# Editing a minibinder against a SKP1-like protein

The target was a SKP1-like protein from Mesangiospermae.

Target sequence: MSSTRKITLKSSDGETFEIDEVVAMESQTIKHVIEAGCVDDAGIPLLQVTRNILAKVIEYCKKHVEATSSEEKPSEDALNAWDTEFLKVDPYTLMKLTLAANYLNIKNLYDLTCKTIADMMKNKPPEEIRETFNIVNDYTPEEEAEVRQEHYQAFQWL

Starting binder: NKEEKKELAEQAEWIFEVLFILVFQLGLSKSERKKVKLEIKKKFKKYIKKLAKAYKKGDEDEFADVLIEVLKGAFEVIPELQKKRLKRNR

The predicted pose of the binder on its target:
């Protein structure tokens, strides 16, 4: 009989998610909690992951658990295409997913999000990166000059 | 030469500035960002040296690999910095 044990996760903002244990096991952090027997009726609280981010993390984990099922597993290219589409999100969500993947020790998601961020930054000047990531430059010209001097001094050894 | 070294330092500067903005700019004032930025510069100095070397060589694959290392290091520090900030604000 196949296991259908359910694990309850609770986001930092109080939403509960009930998922299959095999999906939860994609997180090494959650896996260790389950294996230690530290799961009670309230579920596993995830104090650093909000509901919207947790929902996205669960979606990723479900897809990748399904992909390792042998009967209708997608090709490697099809799964890579799904991953690419999955990460077409606003940059703030991408950064929060990276933090969540690190917090939950989901190595493949963490590597993927870091690579996606690095690819977005490649060959771009700072102003274009600020625009891409929706970052407001709130320094005065004088403050900006001071920061540049500090950065230049820190890197003179190059 | 002097000009090449200056250009390399400017490239290293923008990488660090963007990393700081992306991963450490959660609810911090300008003065707090300046203080934390200086502390983090010391921690990430060796990574920025690696980035500058890869940039000088023109090796895009090495540059991306080192940048991923820097991002991972930065994202690992955020929970610690947020925890310390919350204690200070109590």
């Amino acid at each position: 009989m196949s296991s259908t044990r359910k694990i309850t996760l609770k986001s930092s903002d109080g939403e509960t998610f009930e998922i299959d244990e095999v999906v939860a096991m994609e997180s090494q952090t959650i896996k260790h909690v389950i294996e230690a027997g530290c799961v009670d009726d309230a579920g596993i609280p995830l104090l650093q992951v909000t509901r919207n981010i947790l929902a996205k993390v669960i979606e990723y984990c479900k897809k990748h658990v399904e992909a390792t099922s042998s009967e209708e597993k997608p090709s490697e290219d099809a799964l890579n295409a799904w991953d690419t589409e999955f990460l077409k999100v606003d940059p703030y969500t991408l950064m929060k997913l990276t933090l969540a993947a690190n917090y939950l020790n989901i190595k493949n998601l963490y590597d993927l999000t870091c690579k996606t961020i690095a690819d977005m930054m490649k060959n771009k000047p700072p102003e274009e990166i600020r625009e891409t990531f929706n970052i407001v430059n709130d320094y005065t010209p004088e403050e900006e000059a001071e920061v540049r001097q500090e950065h230049y001094q820190a890197f003179q050894w190059l | 030469n002097k000009e090449e070294k200056k250009e390399l330092a400017e490239q290293a500067e923008w990488i660090f500035e963007v990393l700081f903005i992306l991963v450490f700019q959660l609810g911090l004032s300008k003065s707090e960002r300046k203080k934390v930025k200086l502390e983090i510069k010391k921690k990430f100095k060796k990574y920025i040296k690696k980035l500058a070397k890869a940039y000088k060589k023109g090796d895009e694959d090495e540059f991306a690999d080192v940048l991923i290392e820097v991002l991972k290091g930065a994202f690992e520090v955020i929970p610690e910095l947020q925890k310390k900030r919350l204690k200070r604000n109590r």

All structures and changes in binding described here were computed, not measured.

## Round 1: K45R

Lys45, in the binder's second helix, packed on the target's Trp157. With K45R, predicted affinity improved, and the variant became the incumbent. The arginine itself only grazed the target's Leu158, so the gain may have come from small adjustments elsewhere, including a hydrogen bond from binder Gln25 to the backbone of target Val136.

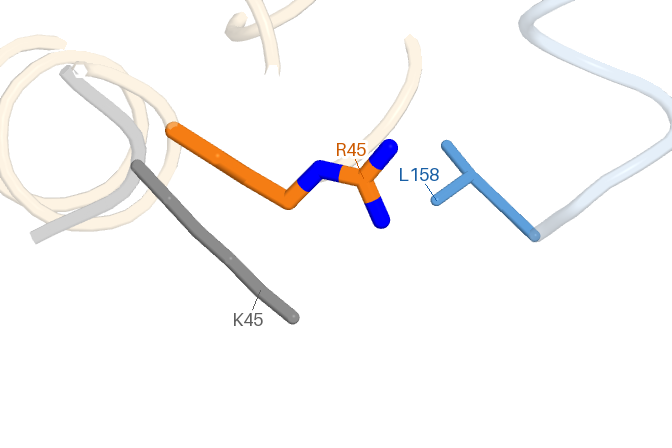
K45R beside target Leu158, with the old binder laid onto the new pose, the old side chain gray, the new one orange and the target blue. These views use one predicted model apiece and draw its polar contacts as dashes; only those that persist from model to model count as bonds in the text.

## Round 2: K30Y

Binder Lys30, also in helix 2, hydrogen-bonded to the backbone of the target's Asp138, packed on Asp138 and Tyr139, and formed a salt bridge with Glu143. Here K30Y lowered computed binding and was dropped. Tyrosine barely reached Asp138, suggesting that its bulky ring could not settle against this loop.

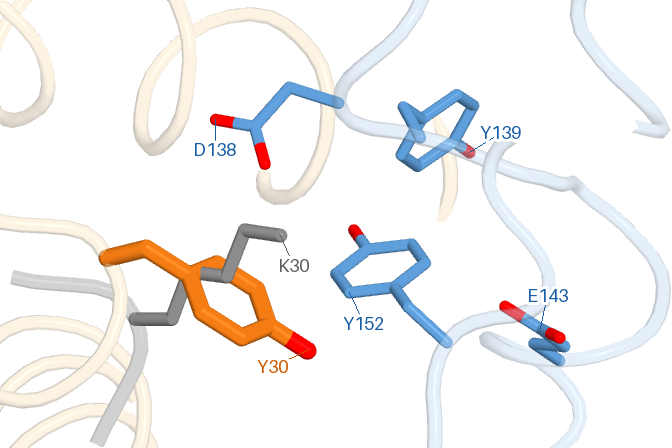
K30Y with target Asp138, Tyr139, Glu143 and Tyr152.

## Round 3: A64G

Ala64, in the binder's third helix, lightly touched the target's Ala118 and Lys122. The A64G form was predicted to grip about as tightly, so the incumbent stayed. Glycine made the same faint contacts, and the methyl group had probably contributed little.

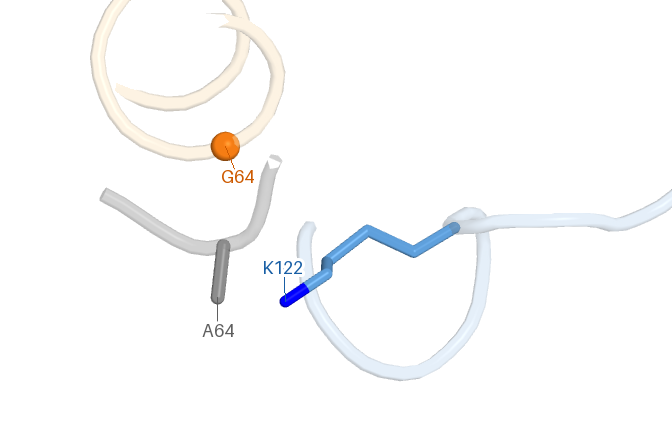
A64G beside target Lys122.

## Round 4: R33N

Arg33 in binder helix 2 formed a salt bridge with the target's Asp138. Modelling R33N gave severely impaired binding, and the edit was discarded. The variant could not be placed reliably on the target. Asparagine is shorter and uncharged, so I suspect it removed an ion pair that anchored the helix.

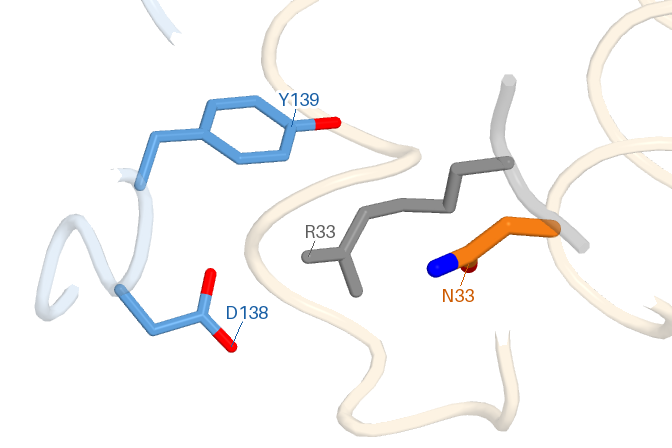
R33N near target Asp138 and Tyr139, with the variant laid onto the earlier design's pose.

## Round 5: K30Q + K37R

Binder Lys30 still held the target's Asp138, Tyr139 and Glu143, while Lys37, two turns along, only brushed Val147. Together, K30Q + K37R favored binding in the prediction and gave a new incumbent. Gln30 kept the backbone hydrogen bond and packing at Asp138 but gave up the salt bridge. Arg37 hydrogen-bonded to target Tyr139 and paired with Glu150. Those new bonds plausibly outweighed the loss, though neither edit was tested alone.

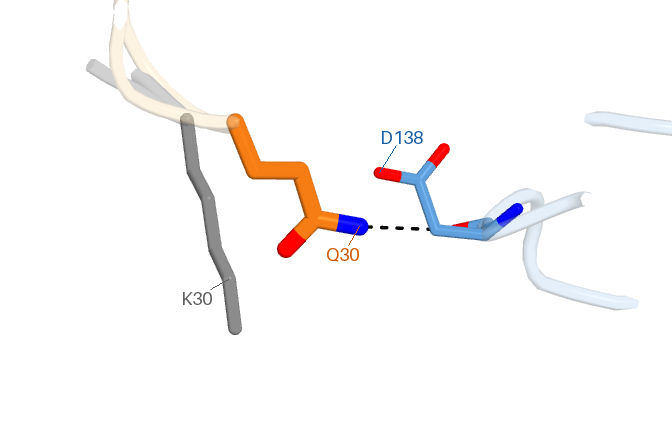
K30Q beside target Asp138, with the old binder laid onto the new pose.

## Round 6: W14L + Q30V

Trp14 in binder helix 1 packed on the target's Pro126 and Ile129, and Gln30 bonded to the Asp138 backbone. Expected affinity was maintained with W14L + Q30V, and the pair was not adopted. Leu14 retained Pro126, while Val30 lost the hydrogen bond but packed on Asp138 and Tyr139. Neither the large ring nor that bond seemed essential, although new packing elsewhere may have compensated.

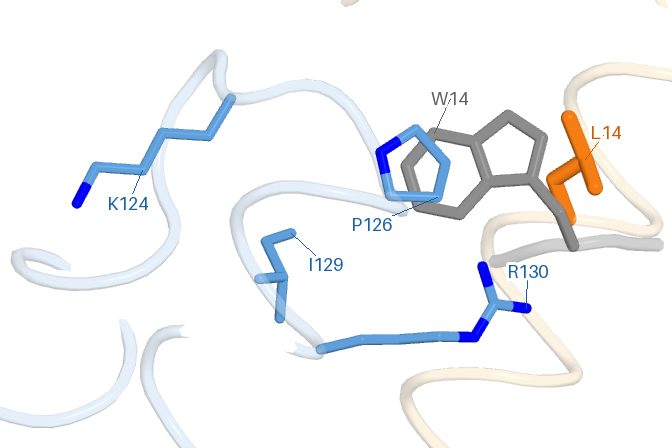
W14L with target Lys124, Pro126, Ile129 and Arg130.

## Round 7: E17S + E60Q

Glu17 in binder helix 1 hydrogen-bonded to the target's Tyr139, and Glu60 in helix 3 bonded to and packed on Asn123. Here E17S + E60Q sharply lowered predicted binding, leaving the incumbent in place. Gln60 still held Asn123, now through its backbone, but Ser17 lost Tyr139 and only grazed Val147 and His151. Serine's short reach looked the likelier cause.

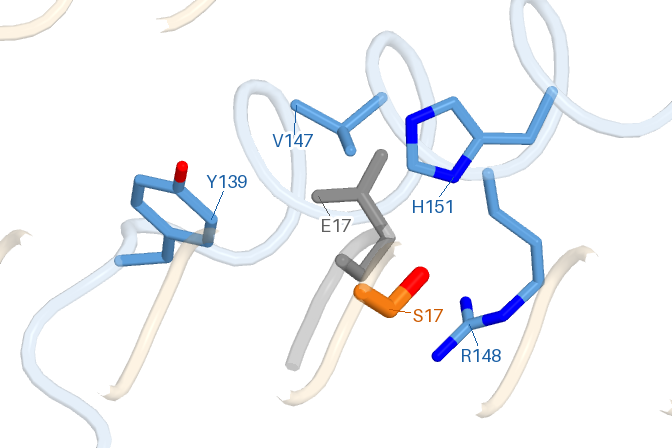
E17S with target Tyr139, Val147, Arg148 and His151.

## Round 8: K6I + E60Q

Lys6, early in binder helix 1, skimmed the target's Tyr152 and Phe155, while Glu60 held Asn123. The K6I + E60Q form gripped about as tightly in the model and was not kept. Ile6 found no lasting contact, and Gln60 again bonded to the Asn123 backbone. This apparent tolerance of E60Q pointed further toward E17S as the source of the previous loss.

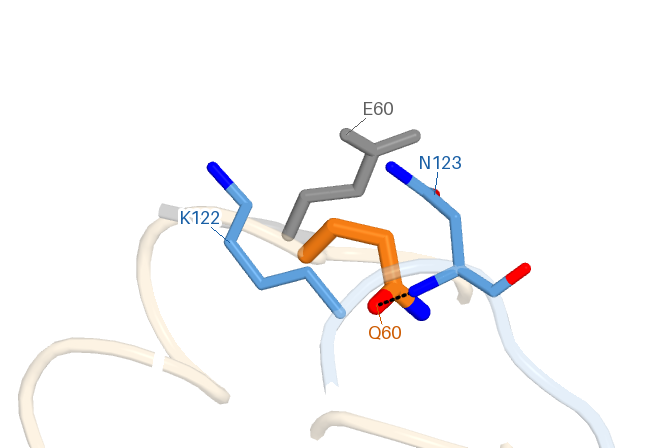
E60Q with target Lys122 and Asn123.

## Round 9: F75V

Phe75 in binder helix 3 lay against the target's Met95, Thr98, Leu99, Tyr110 and Ile117. The calculation for F75V showed impaired binding, so phenylalanine stayed. Valine kept Leu99 and Tyr110 and picked up Asn102, but lost the other three. It was probably too small to fill this largely hydrophobic pocket.

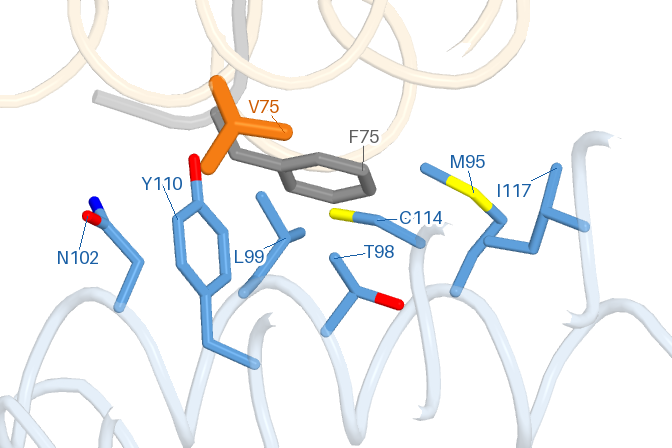
F75V among target Met95, Thr98, Leu99, Asn102, Tyr110, Cys114 and Ile117.

## Round 10: K42R

Lys42 in binder helix 2 had no persistent contact with the target. K42R was predicted to disfavor binding and was set aside. Arginine made no lasting contact either, so the contacts did not explain the loss.

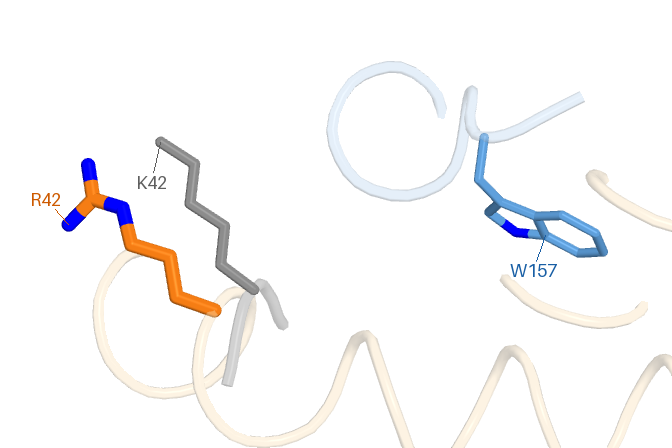
K42R with target Trp157.

## Round 11: L22V + Q30R

Leu22 in binder helix 1 packed on the target's Met95, Phe133 and Ile135, and Gln30 held Asp138. With L22V + Q30R, computed affinity worsened greatly, and both were dropped. Val22 touched the same three residues. Arg30 kept Asp138 and paired with target Glu143, while binder Lys34 lost its own bridge to that glutamate. Looser packing by valine or competition for Glu143 could have been responsible, but the contacts hardly accounted for so large a fall.

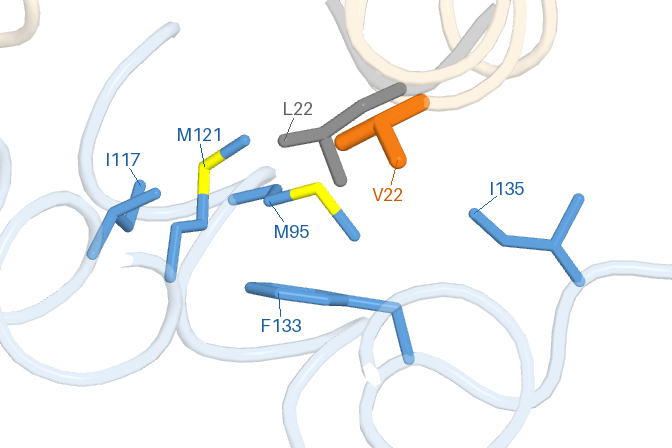
L22V among target Met95, Ile117, Met121, Phe133 and Ile135.

## Round 12: L26V + F63I

Leu26 in binder helix 1 packed on the target's Tyr92, Met95 and Leu99, and Phe63 in helix 3 on Lys122. Here L26V + F63I raised predicted binding, and this design became the incumbent. Val26 kept all three partners and added packing and a backbone hydrogen bond with Lys96. Ile63 stayed on Lys122, joined by binder Leu67. The smaller side chains may have allowed a closer fit, though their contributions could not be separated.

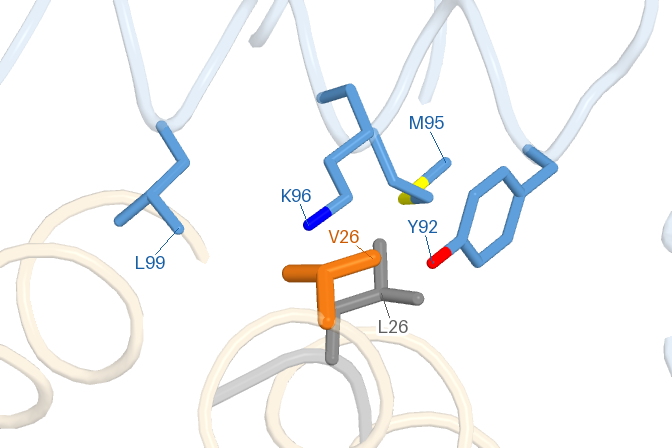
L26V with target Tyr92, Met95, Lys96 and Leu99.

## Round 13: L22A + A52R

Binder Leu22 still sat on the target's Met95, Phe133 and Ile135, whereas Ala52 in helix 2 had no stable partner. The L22A + A52R form was expected to grip far less tightly and was rejected. Arg52 gained packing on target Phe155 and Leu158, but Ala22 reached only Met95. Both pairs that shortened Leu22 had now fared badly, suggesting that this patch needed leucine's bulk, although neither pair isolated it.

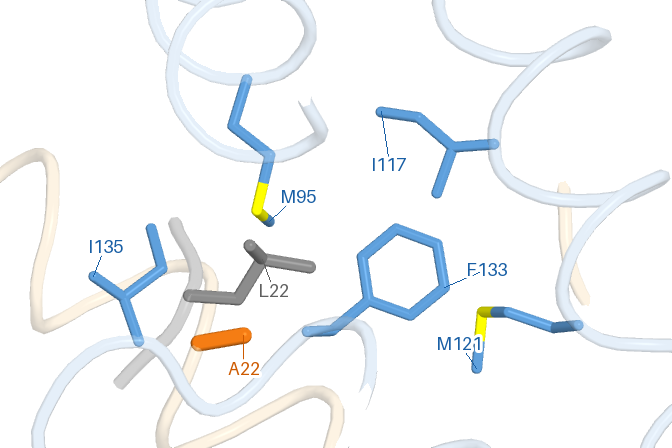
L22A among target Met95, Ile117, Met121, Phe133 and Ile135.

## Round 14: P79A

Pro79 in binder helix 3 packed on the target's Tyr103. Modelled binding was strongly impaired by P79A, so proline stayed. Alanine only brushed Asn102, and the binder shifted, with its distant Trp14 leaving target Val147, Arg148 and His151 for Lys124 and Pro125. The proline ring probably helped set the pose, through its packing or by constraining the backbone.

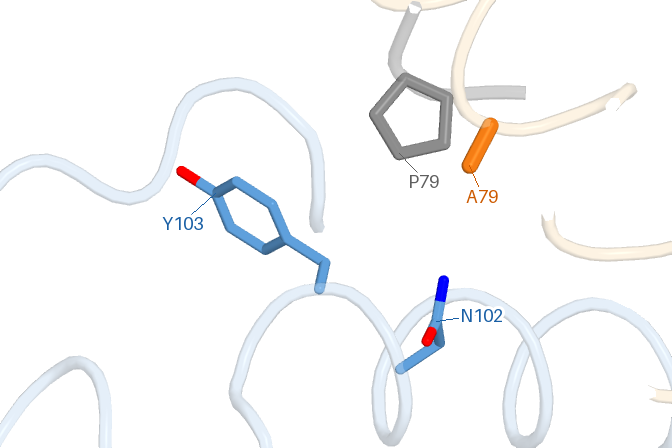
P79A with target Asn102 and Tyr103.

## Round 15: L19A + A64E

Leu19 in binder helix 1 packed on the target's Met121, and Ala64 on Lys122. The pair L19A + A64E disfavored binding in the prediction and was not carried forward. Ala19 lost steady contact. Glu64 formed salt bridges with target Lys115 and Lys122 but came close to the like-charged Asp119. Lost packing, repulsion or both may have outweighed the new ion pairs.

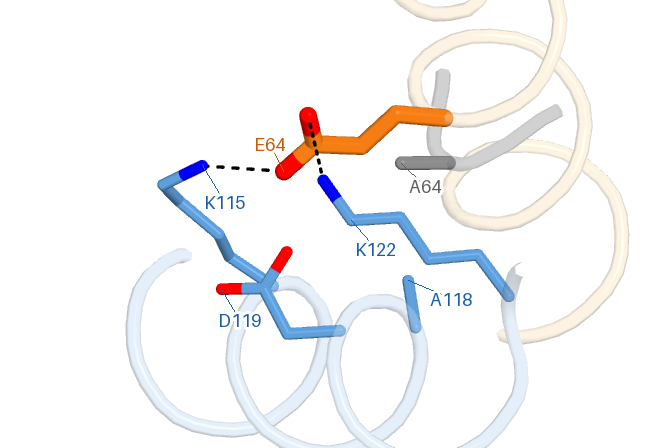
A64E with target Lys115, Ala118, Asp119 and Lys122.

## The final design

The best design came from round 12 and carried L26V + K30Q + K37R + K45R + F63I. It was predicted to bind far better than the start, with a confidently modelled interface.

Final binder: NKEEKKELAEQAEWIFEVLFILVFQVGLSQSERKKVRLEIKKKFRKYIKKLAKAYKKGDEDEIADVLIEVLKGAFEVIPELQKKRLKRNR

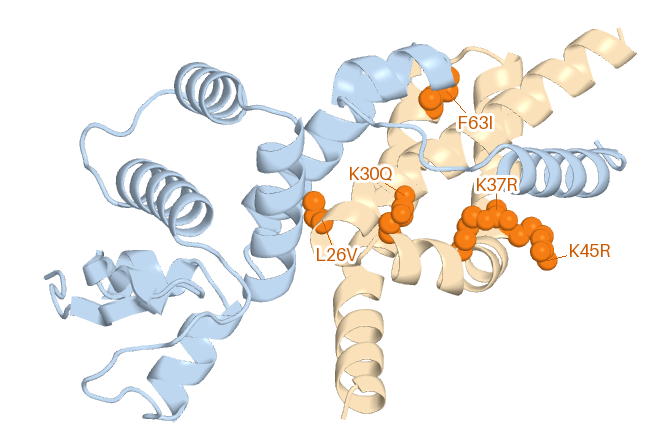
The final complex, with the target pale blue, the binder pale orange and the side chains that differ from the start as orange spheres.

## What this target wants

The predictions favored well-filled hydrophobic contacts: a large ring at binder position 75 against the target's Met95, Leu99, Tyr110 and Ile117, and proline at 79 against Tyr103. On evidence from paired edits, they also favored leucine at 22, perhaps leucine at 19, and compact branched residues at 26 and 63. Binder Leu67, Ile68 and Leu71 covered the target helix around Ala118 but were never varied.

Along the polar edge, the predictions favored long side chains, above all binder Arg33 against target Asp138. The same probably held for Arg37 against Glu150 and Glu17 against Tyr139. Arg45 was preferred too, without a clear contact to explain it. Binder positions 6, 14 and 60 appeared more forgiving, and 64 accepted glycine.

The edits to avoid, on these predictions, were shortening the residues at 33, 75 or 79, and probably at 17 or 22, along with tyrosine at 30 and arginine at 42. An added salt bridge did not by itself ensure better predicted binding.